Target, a probable chemoreceptor glutamine deamidase CheD from unclassified Spirochaetota: MSKLKTDVDYFFLNPGSIVITGNKIPVMTILGSCIALVAFSSKHKVGCMFHALLPEHVEKIKIIKNAPPVSPNADYVDYAFYYVRERLRQKGIELGEMKIMLFGGGDVLVPLCYNGQTVGSKNIEKIKEIINREKLKIYGEDTGGKKGRKIIFYPDSGKIYFEYIA

Starting design, a 68-residue minibinder: MDDEELRRRLKEHFREKAGGDEELYQEYMEFFEEQREKGEFEPEDDDEYTEEDLVIILVIVFSRVLGR

Modelled complex:
């Protein structure tokens, strides 16, 4: 197993992780069926990204029942979204004033499905449902399909580059 | 399904996803066992898993091990 390499220094955002930063160091992630939300505020010179694996909290599925995690858990789209919004709000930043972009949700784990949908499609559906419910705007999107994606995000400028991977 | 059957099904999927790569298969297994030791992937009721549970565990294991 190998990871894609780049010629620039970067911070790799693992599945289930969240970053909020204004750093010049770009944030890179690789997406299969997972979904990433990227948001940028030119006013505050701050960006954020989360990389979520599954649409909603485990309690509905009864997989995890232990003590609360020590650090934020962005495995779930719904948890990651509201965590990021609250952390931004604590910094005086309203998510609704940021440019929000979505990436991922590819059908790379075929045939893995539940309730008649692929994991990728469920992730896309959930994040769009939340964004619509919270009356937010999607400024850019590249979701779905059958390929993975490599995303590079510059939190200081808001620039995003991506390419499909096999 | 019970724990024994879940593990059998997981191993089948891990093998298929690994495509003959024994080191990768072992990485899937090690990750799963580590999470179980931390209390992850345990049912609320004694040893009863659904097909949904199987799929969700597979997604978590594959995503975490592969970094995507």

The site consists mostly of target loops. The binder's third helix lies against target L53, L54, L109, L112 and Y114, its C-terminal end reaches target P15, I30 and D75, and a binder loop meets target I63 and I64. All structures and binding changes here are computed, not measured, and reflect how a predictive model rates each variant's interface. Each variant is built on the baseline, the best design so far.

The first variant is E44→D + V55→A + F62→W + L66→I. Binder V55 rests on target C113 and Y114, and F62 on target L112; E44 grazes target K62, and L66 has no lasting contact. The variant is predicted to bind far worse. The binder shifts: A55 moves to target L112, W62 to target L31, G32 and L109, and binder V59 loses target L54. Shrinking one side chain while enlarging another may unseat the helix.

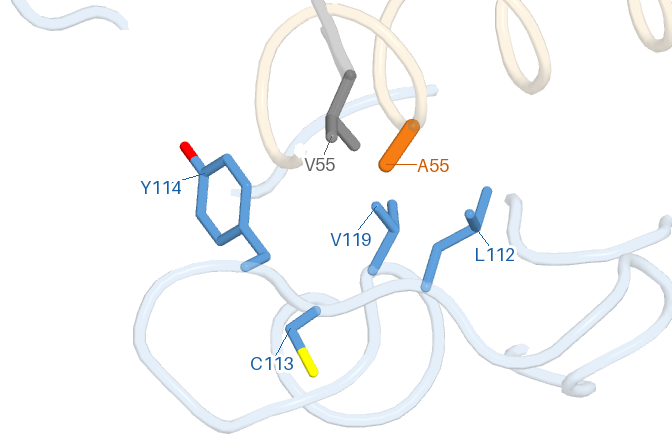
V55→A beside target L112, C113, Y114 and V119, with the old side chain gray, the new one orange and target residues blue. Each close-up shows one of several predicted models, with close polar atoms joined by dashes; the text goes by what most predictions agree on, which may be fewer bonds.

In D53→M + L58→W, the aspartate only brushes target I61, while the leucine lies against target L112. Predicted binding is far worse. The model cannot place the binder reliably, so there are no contacts to read, but tryptophan may be too large for position 58.

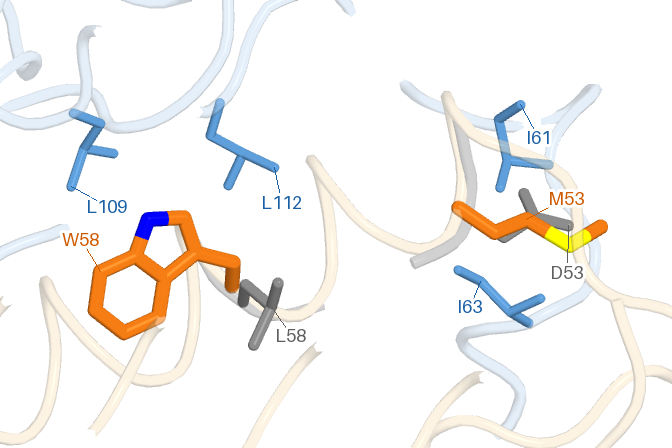
D53→M + L58→W with target I61, I63, L109 and L112.

E40→D + L66→V shortens a loop residue touching target I64 and a helix residue with no stable partner. Binding is predicted to be much worse. D40 contacts target I63 and hydrogen-bonds to the I64 backbone, but binder R64 loses its hydrogen bond to target P15, and R68 leaves target I30. These changes do not clearly explain so large a drop.

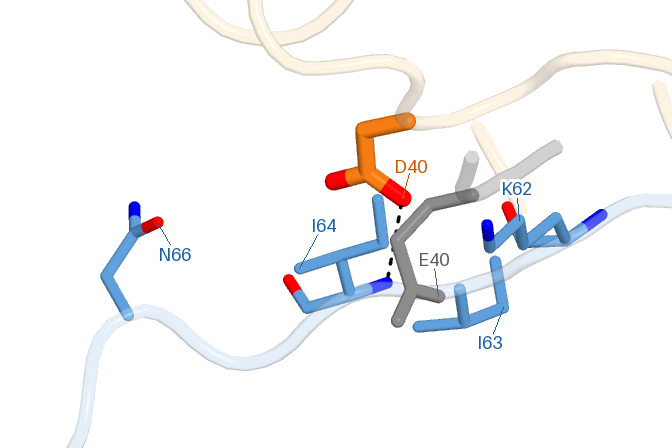
E40→D near target K62, I63, I64 and N66.

F62→V + R68→I alters the phenylalanine on target L112 and the terminal arginine, which touches target I30 and L31 and shares a backbone hydrogen bond with G32. This pair is predicted to bind far worse. I68 retains only target I30, and V62 just skims target L109. Valine is probably too short to cover L112, though losses at the terminus may contribute.

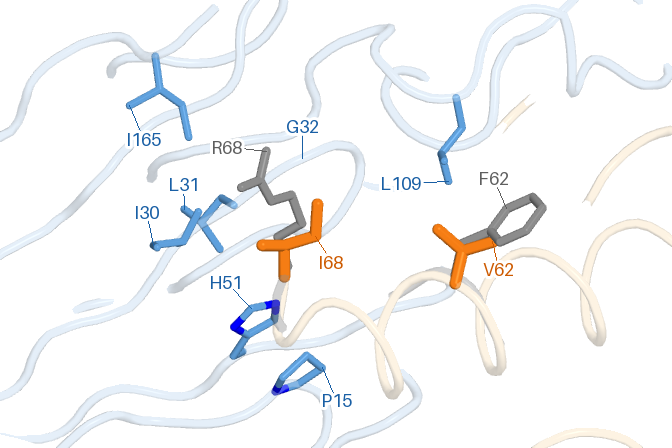
R68→I + F62→V with target I30, L31, G32 and L109.

Next is E27→Y + E42→F + D53→F + R64→N. The acidic residues make little or no contact, whereas R64 forms a salt bridge with target D75 and hydrogen-bonds to the backbone of target P15. The prediction is for far worse binding. No dependable arrangement emerges. Asparagine cannot form a salt bridge, a plausible cost, but the added aromatic rings could also matter.

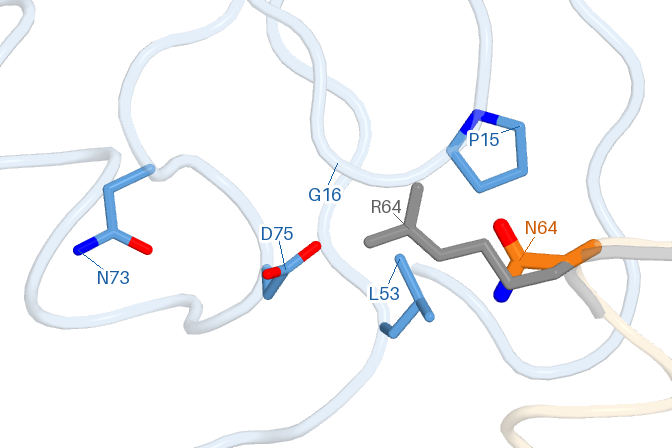
R64→N near target P15, L53 and D75.

V55→R + L58→F replaces the side chains lying on target C113 and Y114 and on target L112, respectively. It is predicted to bind far worse, and the binder's position becomes uncertain. A long charged chain and an aromatic ring may not fit where compact hydrocarbons sat.

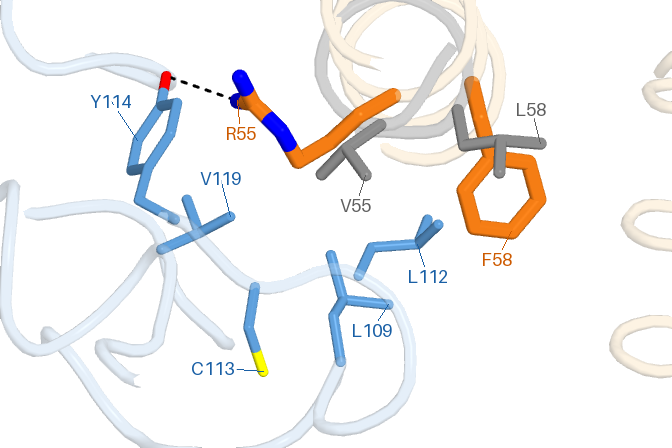
V55→R + L58→F with target L109, L112, C113 and Y114.

In K17→E + Y49→W + I56→H + R68→Q, binder I56 starts on target L54, and R68 on target I30, L31 and G32. K17 grazes target V108 and L109, and Y49 has no regular partner. The variant is predicted to bind better, and all four substitutions enter the baseline. H56 keeps target L54, adds V58, I61 and Y114, and hydrogen-bonds to Y114. W49 lies against target K60, whose hydrogen bond to the binder's E48 backbone is also new, while Q68 keeps target I30. Histidine offers both a flat surface and polar nitrogens, which may suit this partly polar site, but its contribution is not isolated.

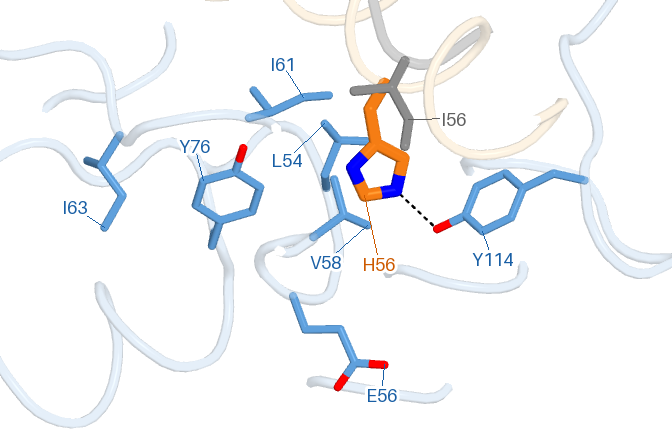
I56→H among target L54, V58, I61 and Y114.

E48→S + D53→A + V59→I + F62→I changes that backbone partner of target K60, a peripheral aspartate, the valine against target L53, L54 and V119, and the ring on target L112. Predicted binding is worse. I59 adds target L112, but I62 loses it, S48 lacks the hydrogen bond, and binder H56 no longer rests on target Y114. Several small losses seem to outweigh the new contacts.

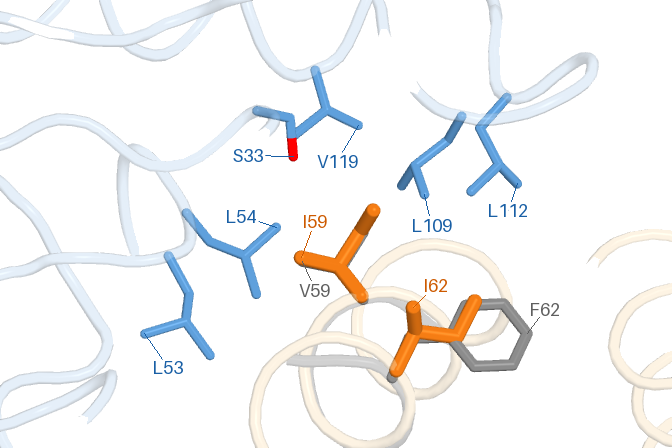
V59→I + F62→I with target L53, L54, L109, L112 and V119.

Q35→M + H56→Q + L58→A + R64→K replaces residues touching target I64, the patch around L54 and Y114, L112, and N66 and D75, respectively. The variant is predicted to bind about as well as the baseline, which is retained. Q56 keeps target L54, V58 and I61 and hydrogen-bonds to the target E56 backbone. A58 still meets target L112, and K64 preserves the salt bridge. The replacements apparently do much the same jobs, although gains and losses could be cancelling.

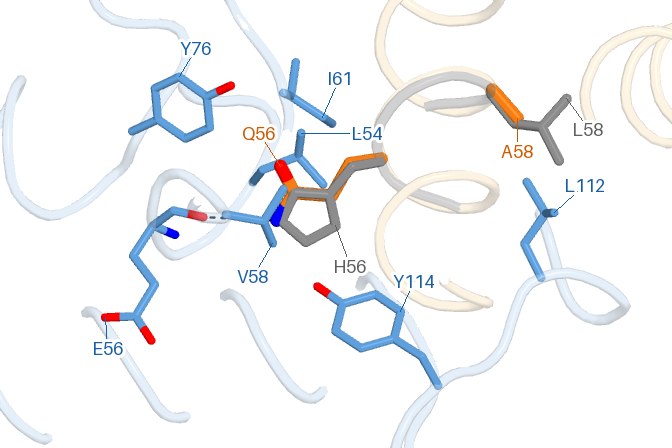
H56→Q + L58→A with target L54, E56, V58, I61 and L112.

In L10→A + R36→A + L58→V + F62→V, the first two positions lie off the interface and the last two touch target L112. Binding is predicted to be worse. V58 keeps that contact, V62 loses it, and binder H56 parts from target Y114. Since a variant with alanine at 58 held level, the missing ring at 62 is the likelier cause, though the alanines here could affect the fold.

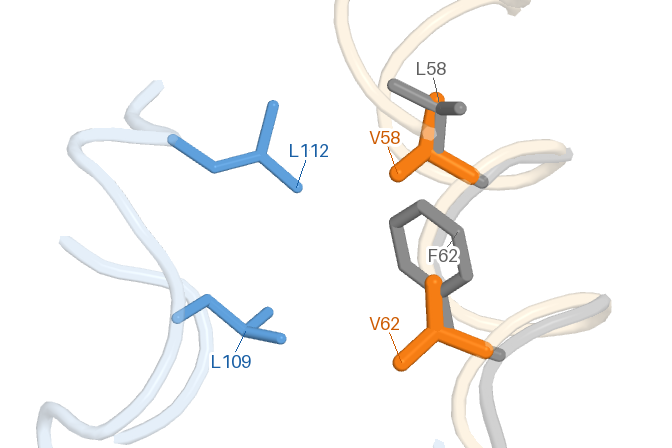
L58→V + F62→V beside target L109 and L112.

D45→Y + D53→Y + V55→I + R64→H alters two aspartates with little or no contact, the valine now on target L112 and Y114, and the arginine paired with target D75. It is predicted to bind worse. I55 keeps only target Y114, and neither tyrosine finds a firm partner. H64 hydrogen-bonds to target D75, but histidine is usually uncharged and probably a poor stand-in for a salt bridge.

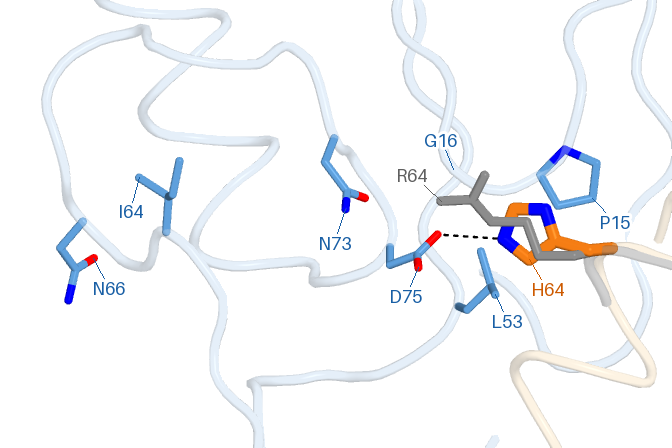
R64→H near target P15, N66 and D75.

I57→L + V59→P changes the isoleucine on target I61 and the valine on target L53, L54 and V119. A much worse binder is predicted, with no trustworthy placement. Proline lacks the backbone NH that a helix needs, so it probably distorts the main binding helix.

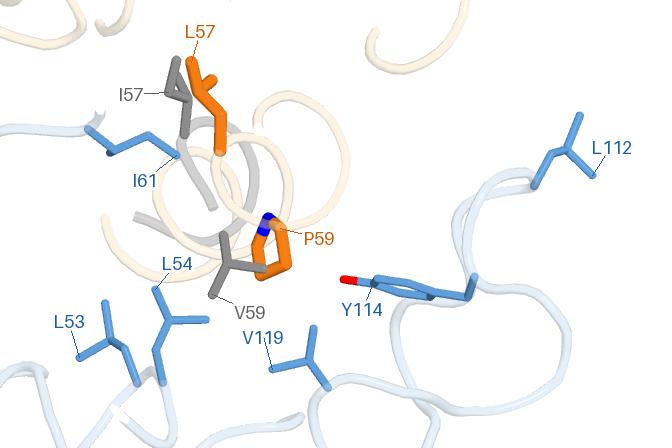
V59→P + I57→L with target L53, L54, I61 and V119.

R64→K + Q68→I exchanges the partners of target D75 and I30. Predicted binding is essentially unchanged, and the baseline stands. K64 keeps the salt bridge and I68 stays on target I30. Either positive side chain seems to serve at 64, and tolerance of I68 points toward valine as the main problem in the earlier F62→V + R68→I.

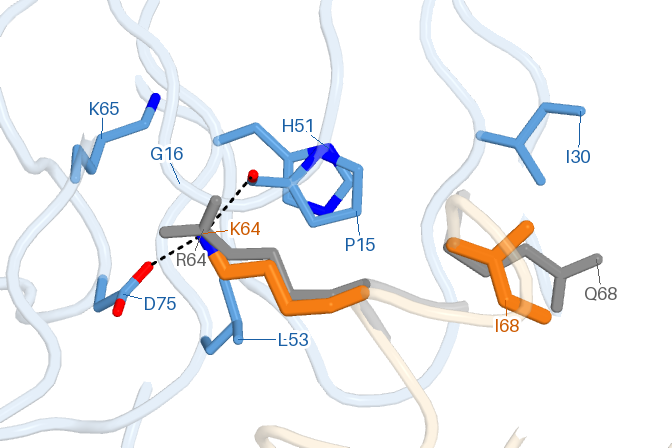
R64→K + Q68→I with target P15, I30 and D75.

In Q35→I + E48→D + E52→W + D53→Q, binder Q35 touches target I64, E48 hydrogen-bonds to target K60, E52 lies on target V58 and Y114, and D53 makes only glancing contact. The model predicts worse binding. W52 adds target P55 and K122, and Q53 hydrogen-bonds to the target E59 backbone. However, D48 loses its hydrogen bond, and binder V55 and H56 both lose target Y114. The tryptophan may gain its contacts at its neighbors' expense.

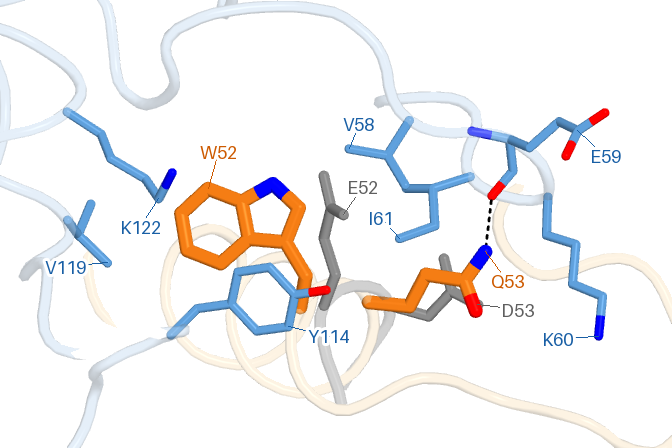
E52→W + D53→Q with target V58, E59, K60, Y114 and K122.

E52→M + H56→L puts nonpolar side chains at two positions touching target V58 and Y114, where H56 also hydrogen-bonds to Y114. The variant is predicted to bind far worse. Both new residues touch target Y114 but lose V58, and leucine cannot supply the hydrogen bond. Binder F41 and I57 also leave target I61. Polar groups here may help hold the target loops in register.

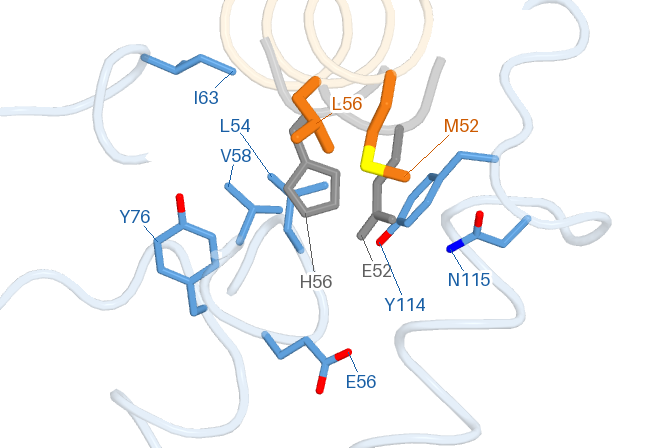
H56→L + E52→M with target L54, V58, I63 and Y114.

H13→Y + F31→M changes residues in the first and second helices that only brush target L112 and I64, respectively. Binding is predicted to be better, and both substitutions are carried forward. Y13 settles against target L112, while M31 has no persistent contact. Binder E40 gains a backbone hydrogen bond with target K62, and E44 a salt bridge to it, although E40 also nears the like-charged target D75. The larger ring probably covers L112 more fully, but M31 could help indirectly by letting the binder loop shift.

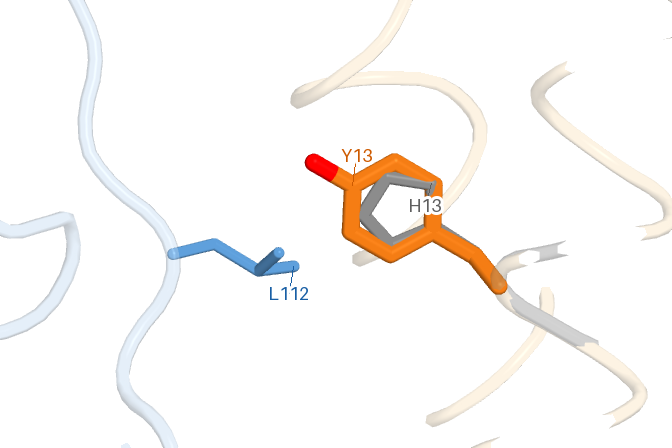
H13→Y beside target L112.

The best design is therefore H13→Y + K17→E + F31→M + Y49→W + I56→H + R68→Q. It is predicted to bind far better than the start, with a confidently modelled interface.

Final sequence: MDDEELRRRLKEYFREEAGGDEELYQEYMEMFEEQREKGEFEPEDDDEWTEEDLVHILVIVFSRVLGQ

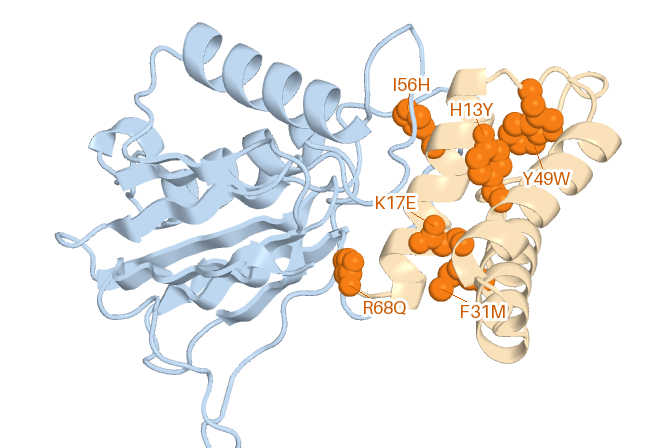
The final complex, with the target pale blue, the binder pale orange and side chains that differ from the start as orange spheres.

The predictions favor an intact third helix with compact hydrophobic side chains: binder V55, V59 and I60 against the surface formed by target L53, L54, L112, Y114 and V119. Around target L112 they favor phenylalanine at 62, a small or medium aliphatic residue at 58 and possibly tyrosine at 13. Position 56 does best with a side chain that can both pack and hydrogen-bond, histidine or perhaps glutamine, and 64 with arginine or lysine facing target D75. In the final model, binder E40, F41, E44, E48 and W49 hold the target's K60 to I64 stretch, while position 68 accepts glutamine or isoleucine.

The predictions disfavor proline at 59, aromatic rings at 58, a nonpolar pair at 52 and 56, and loss of the charge at 64. Every variant replacing V55, F62 or D53 also fares worse. Because substitutions always come in groups, these preferences remain inferences, best supported where several variants agree.